# Refining a nanobody against a Paenibacillus YD repeat protein

The target is a YD repeat-containing protein from Paenibacillus, possibly just one domain of it.

Target sequence: MVKATGEGKTVTYSYNGDGLLYERTEGEQTIRYYYDEEAKLMAEAIVTSGKAELTYVYIYDLYGQL

Starting nanobody: EVQLVESGGGLVQAGESLRLSCAASGSTFDIDFTGWYRQPPGKQREGVAAISLSSRTFYAESVKGRFAISKANAKNTVYLQMNSLRPEDTAVYYCKVFQGPNSYWGQGTQVTVSS

Computed backbone of the complex, before any changes:
Amino acid sequence: MVKATGEGKTVTYSYNGDGLLYERTEGEQTIRYYYDEEAKLMAEAIVTSGKAELTYVYIYDLYGQL
Amino acid sequence: EVQLVESGGGLVQAGESLRLSCAASGSTFDIDFTGWYRQPPGKQREGVAAISLSSRTFYAESVKGRFAISKANAKNTVYLQMNSLRPEDTAVYYCKVFQGPNSYWGQGTQVTVSS
């Protein structure tokens, strides 16, 4: 867990076992990141009380359209 | 740990439909989302569709309007309804679940669409 504070807010980071960013928390909002086996970003979610709600999914057939 | 079993694949003619199932078992309480992927012959595995915990759906452009992802939470099962199938949809179809920092694949089901 890495903590950084600047300009009146605190941001915390956590990383998965592969060293990729797993969660980023700023204030009360937590964003969780998901990766494929090639370390490509596949999705993002907002986490509330341990429950993830997907906000973006990167489906590679749509890569040039997103 | 989550175990996934795909079913519903087979040989069909172009224009026909198939419905794939992905049944999950094991520690399924905290699955964040489930995706369908496919690997066409001689090509890399590619994303097809995904469904979130809240049932929000996402599709590859190549399948929009033809494929529909859905789920039955009481059965821990995610479905892929594939309509208007084309020979280009021929692939091994896999489901994948994401559970926190972990993810799990099924073993795949073959879909073959002949002209």
């Amino acid at each position: 867990m890495v903590k950084a504070t600047g300009e009146g807010k605190t941001v915390t980071y956590s990383y998965n076992g592969d060293g990729l960013l797993y969660e980023r928390t700023e204030g009360e909002q937590t964003i969780r990141y998901y990766y494929d086996e090639e370390a490509k970003l596949m999705a993002e979610a907002i986490v509330t009380s341990g429950k993830a709600e997907l906000t973006y999914v990167y489906i590679y057939d749509l890569y040039g359209q997103l | 740990e989550v175990q996934l079993v795909e079913s519903g694949g087979g040989l069909v003619q172009a224009g026909e439909s198939l419905r794939l199932s992905c049944a999950a078992s094991g520690s399924t309480f905290d699955i964040d989302f489930t995706g369908w992927y496919r690997q066409p012959p001689g090509k890399q595995r590619e994303g097809v569709a995904a469904i979130s915990l809240s049932s929000r759906t996402f599709y590859a452009e190549s399948v929009k309007g033809r494929f529909a992802i859905s789920k039955a939470n009481a059965k821990n099962t995610v479905y892929l309804q594939m309509n208007s199938l084309r020979p280009e949809d021929t692939a091994v179809y896999y489901c994948k679940v994401f559970q926190g920092p972990n993810s799990y694949w099924g073993q795949g089901t073959q879909v073959t669409v002949s002209s």

The site spans several strands and their loops, where the target's Y34, M42, A43, L54 and V57 offer a largely hydrophobic surface. Binder F33 rests against target Y34, A43 and L54, and binder F58 and F98 add further aromatic contacts. Salt bridges join binder D32 to target R32 and binder K96 to target E37. Numbering is sequential along each chain and follows no antibody scheme.

None of these nanobodies has been made or assayed, so all structures and outcomes are predictions. Each candidate is compared with the template, the best design so far, and its substitutions are kept only if it does better.

## F58->L

Predicted binding after F58->L: reduced. In CDR2, the binder's F58 lies against target L54 and V57. The smaller leucine may cover them less well, but the candidate cannot be placed reliably on the target, so its contacts are unknown.

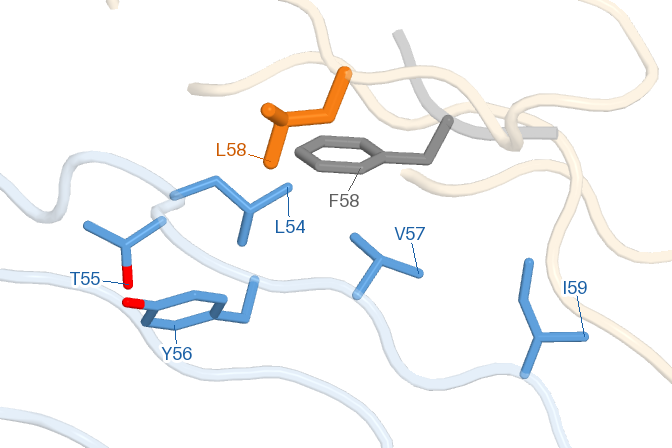
F58->L beside target L54, V57 and I59, with the old side chain in gray, the new one in orange and target residues in blue. These views use one predicted model apiece and draw its polar contacts as dashes; some don't hold up in repeat predictions, and the text doesn't count them.

## Y59->H

Y59->H appears to leave predicted binding about the same. Both tyrosine and histidine at this CDR2 position only graze target I59, so there is probably little to gain or lose.

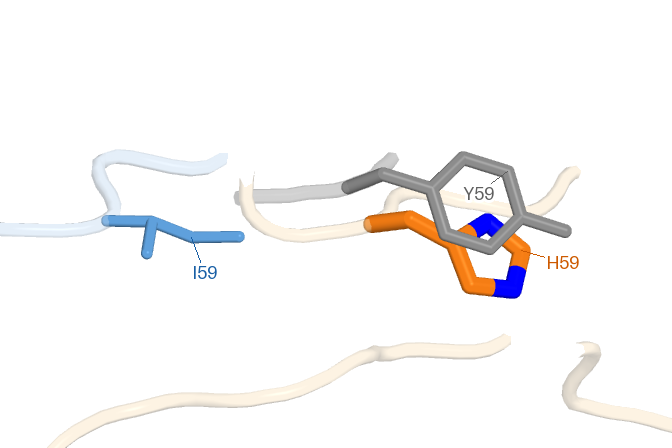
Y59->H beside target I59.

## L53->M

The L53->M variant is expected to bind on par with the template. In CDR2, leucine brushes target A52, and methionine brushes K51 as well. Binder K43 also gains contact with target L62, without evident benefit.

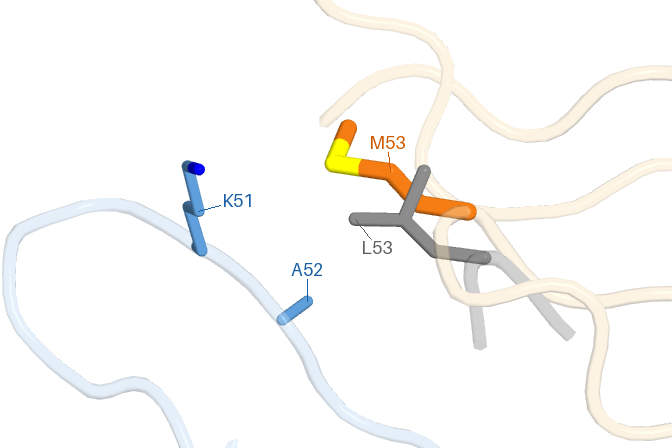
L53->M near target K51 and A52.

## D32->L/F58->Y/K96->R

Modelled binding after D32->L/F58->Y/K96->R: greatly reduced. No dependable complex emerges. Leucine in CDR1 cannot keep the salt bridge to target R32, tyrosine adds a hydroxyl near target L54 and V57, and arginine reshapes the CDR3 partner of target E37. Any of these could contribute.

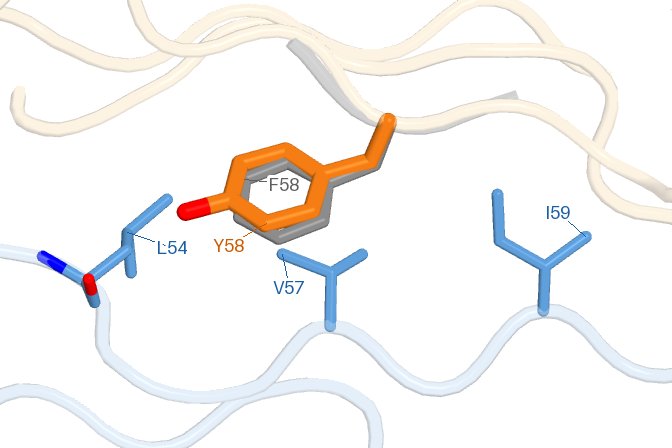
F58->Y with target L54, V57 and I59.

## D30->S/Y59->T

D30->S/Y59->T seems to have no real effect on computed binding. Neither aspartate nor serine at CDR1 position 30 stays in contact with the target, and threonine at 59 skims target I59 much as tyrosine does. The starting design remains the template.

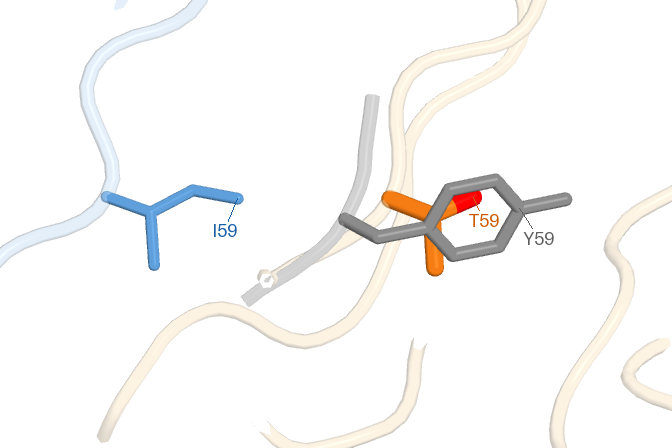
Y59->T beside target I59.

## F58->W

The F58->W variant is predicted to bind more strongly than the template, and replaces it. Tryptophan keeps phenylalanine's contacts with target L54 and V57, and its larger ring system may cover them more fully. The binder's framework also gains contacts, with P40 and K43 meeting target L62 and E46 meeting target D61.

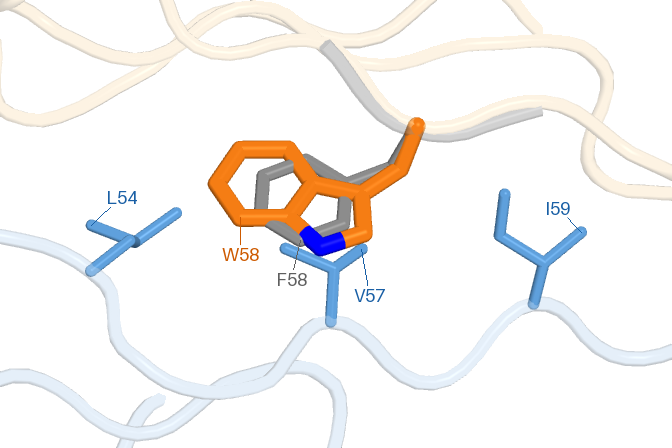
F58->W with target L54, V57 and I59.

## F98->W

Predicted binding after F98->W: weakened. Either ring at this CDR3 position rests on target Y34 and M42. However, target M42 trades binder Y37 for F33, and binder P40 and E46 lose their new contacts. The bulkier ring may shift how the nanobody sits.

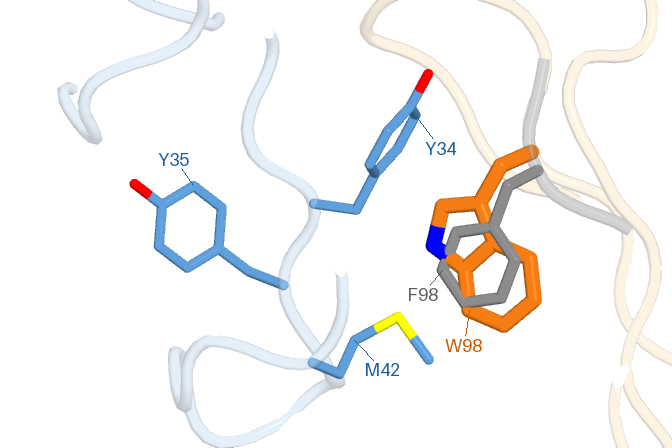
F98->W near target Y34, Y35 and M42.

## D32->A

D32->A appears to impair modelled binding. The CDR1 aspartate pairs with target R32, hydrogen-bonds to Y34 and lies against Y34 and A52. Alanine retains only nonpolar contact with target Y34, suggesting that the carboxylate's interactions matter.

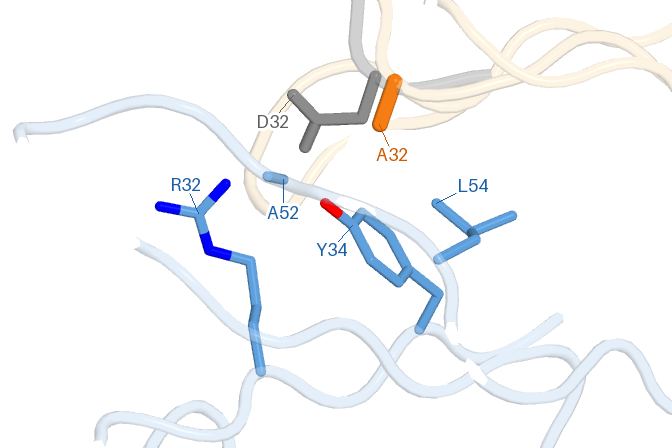
D32->A among target R32, Y34, A52 and L54.

## F33->M

The F33->M variant is expected to bind far more weakly than the template. Methionine in CDR1 still reaches target A43 and L54 but loses Y34, perhaps because a flexible chain cannot replace a flat ring. Binder E46 also parts from target D61, and binder G47 loses its backbone hydrogen bond with target Y60.

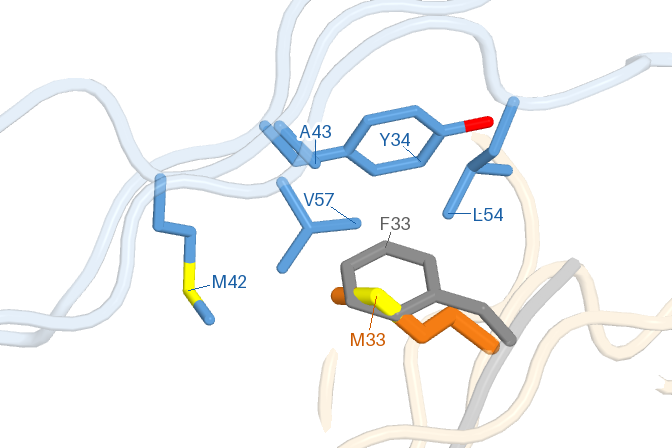
F33->M among target Y34, A43 and L54.

## F33->I

Computed binding after F33->I: sharply reduced. The bound arrangement is too uncertain to reveal new contacts. Isoleucine is hydrophobic, but it is short and branched, and may fail to span target Y34, A43 and L54 as phenylalanine does.

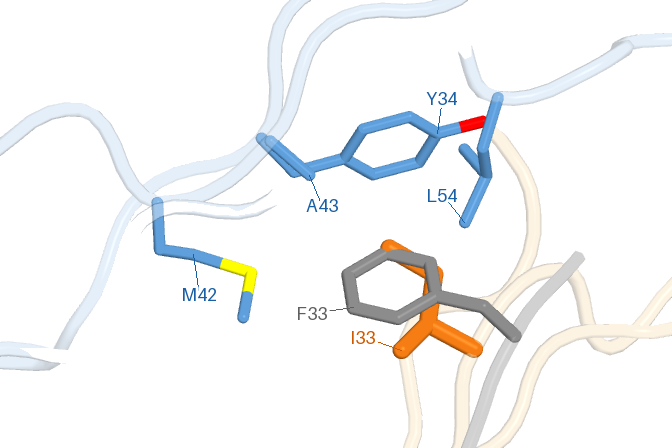
F33->I with target Y34, M42, A43 and L54.

## R56->P/F98->Y/P101->W

R56->P/F98->Y/P101->W appears to damage predicted binding severely. Proline constrains CDR2 and removes the arginine that hydrogen-bonds to the backbone of target L54. In CDR3, tyrosine adds polarity near target Y34 and M42, and tryptophan adds bulk where proline meets target Y22. Without a trustworthy structure or separate variants, the cause stays open.

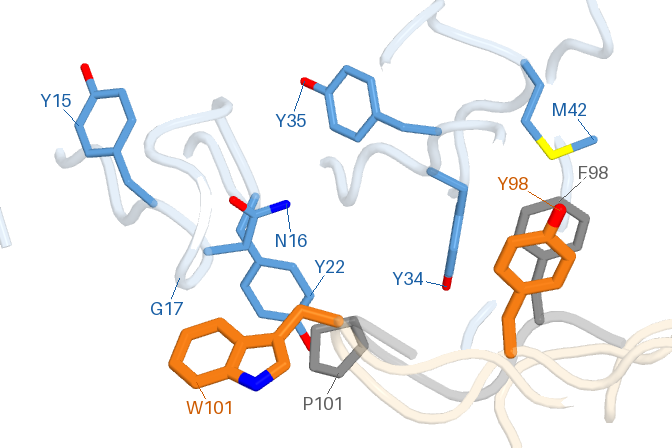
P101->W and F98->Y with target N16, Y22, Y34 and M42.

## L53->R/R56->K/W58->I

The L53->R/R56->K/W58->I variant is predicted to show much weaker binding than the template. Within CDR2, arginine 53 reaches target K51, and lysine 56 preserves the hydrogen bond to the backbone of target L54. Isoleucine 58 keeps target V57 but gives up L54, while binder P40 and E46 lose target L62 and D61. These losses may matter, though no substitution is isolated.

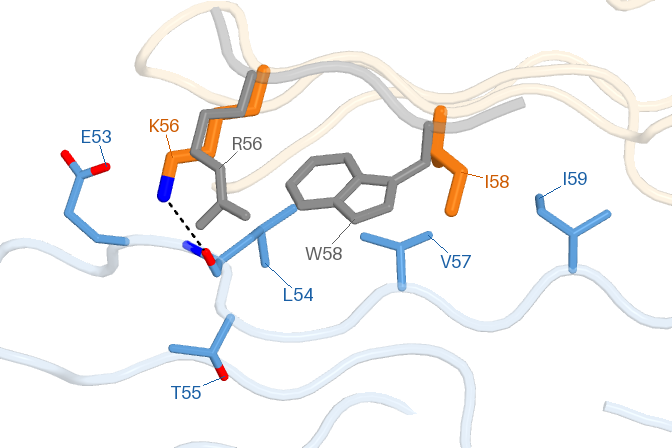
W58->I and R56->K near target E53, L54 and V57.

## F33->L

Expected binding after F33->L: greatly reduced. The candidate has no well-defined position on the target. With methionine, isoleucine and leucine all faring poorly, hydrophobicity alone seems insufficient against target Y34, A43 and L54. The ring's size and shape probably count.

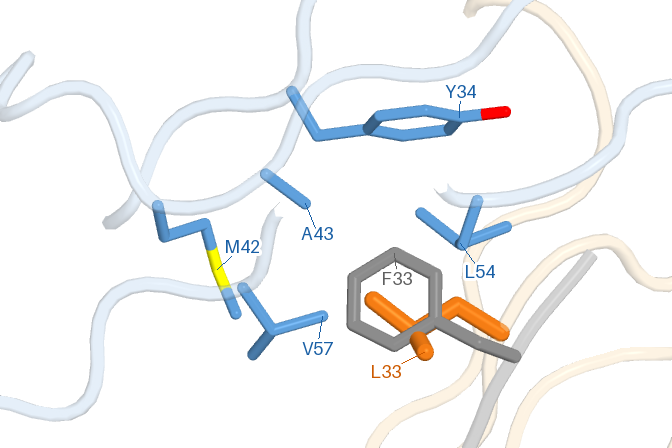
F33->L among target Y34, A43 and L54.

## A50->I/Y59->H/F98->W

A50->I/Y59->H/F98->W appears to improve predicted binding, and all three join W58 in the new template. In CDR2, isoleucine 50 settles against target V57, which alanine hardly reaches, while histidine 59 still just grazes target I59. Tryptophan 98 stays on target Y34 and M42, and M42 again trades binder Y37 for F33. Binder Q44 gains a hydrogen bond to target E38, while binder E46 and G47 lose their links to target D61 and Y60.

Alone, Y59->H is neutral and F98->W unfavorable. Better filling at position 50 is therefore a plausible explanation, but it cannot be separated from a joint effect.

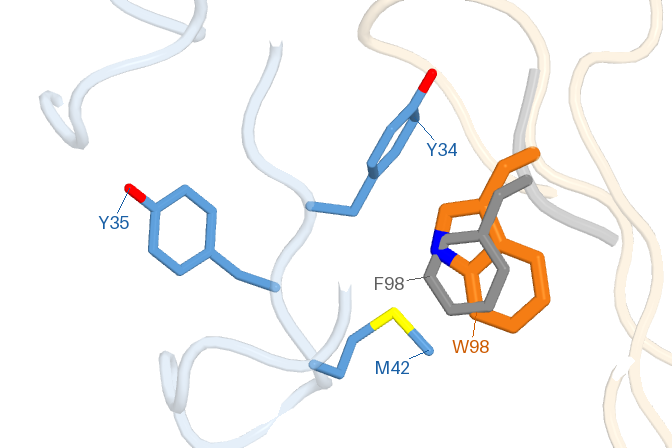
F98->W with target Y34, Y35 and M42.

## D32->G

The D32->G variant is expected to show weaker binding than the template. With no side chain, glycine gives up aspartate's hold on target R32, Y34 and A52. Binder Q44 also loses its hydrogen bond to target E38. As with alanine, the missing carboxylate is a likely cause.

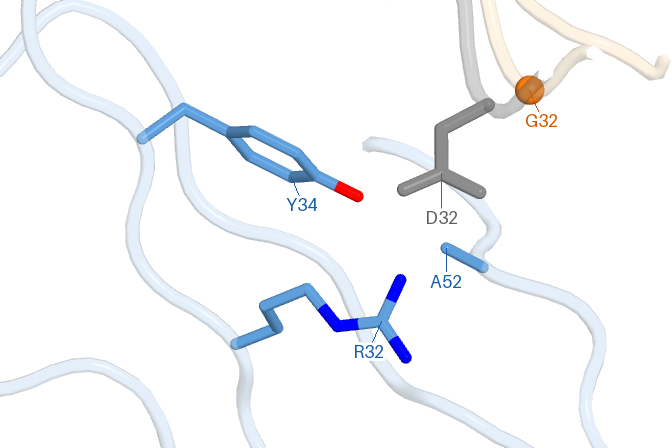
D32->G near target R32, Y34 and A52.

## L53->R/W58->I

Modelled binding after L53->R/W58->I: improved, so both substitutions are kept. Leucine 53 has no lasting contact in the template, whereas arginine lies along target K51 and hydrogen-bonds to the backbone of A52. Position 58 switches from target L54 and V57 to L62 and G64.

Binder I50 now also reaches target L62, and binder S52 and S54 gain hydrogen bonds to target E53. In exchange, binder Q44, E46 and S52 lose target E38, L62 and L54, respectively. CDR2 seems to settle differently. The earlier candidate with this pair also carries R56->K and lacks I50, H59 and W98, and either difference could explain the reversal.

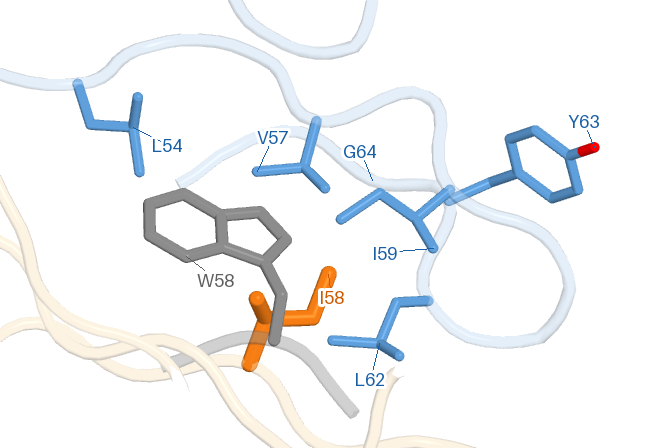
W58->I with target L54, V57, L62 and G64.

## The final design and what the target wants

The best design carries A50->I/L53->R/F58->I/Y59->H/F98->W. It is predicted to bind far better than the starting nanobody, and its interface is modelled with confidence.

Final sequence: EVQLVESGGGLVQAGESLRLSCAASGSTFDIDFTGWYRQPPGKQREGVAIISRSSRTIHAESVKGRFAISKANAKNTVYLQMNSLRPEDTAVYYCKVWQGPNSYWGQGTQVTVSS

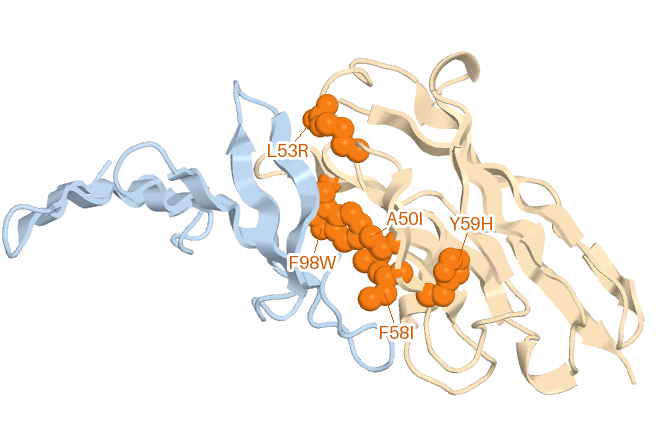
The final complex, with the target in pale blue, the binder in pale orange and side chains that differ from the start as orange spheres.

In CDR1, the predictions favor phenylalanine at 33, against target Y34, M42, A43 and L54, and aspartate at 32, paired with target R32 and Y34. They argue against aliphatic side chains at 33 and against trimming 32 to alanine or glycine. The best design also keeps an aromatic ring at 98 on target Y34 and M42. Binder K96 and W105 stay on target E37, and binder P101 on target Y22, though none of these three is varied alone.

In CDR2, the favored combination has isoleucines at 50 and 58 against the target's V57, L62 and G64 region. It also has arginines at 53 and 56 hydrogen-bonding to the backbones of target A52 and L66, and serines at 52 and 54 engaging target E53. Binder framework residues 60 to 62 add contacts around target D61.

The changes tried at binder positions 30 and 59 make little difference. At 58 and 98, the predictions caution against judging a side chain apart from its neighbors, since one that fares poorly in one design can belong to a better combination in another.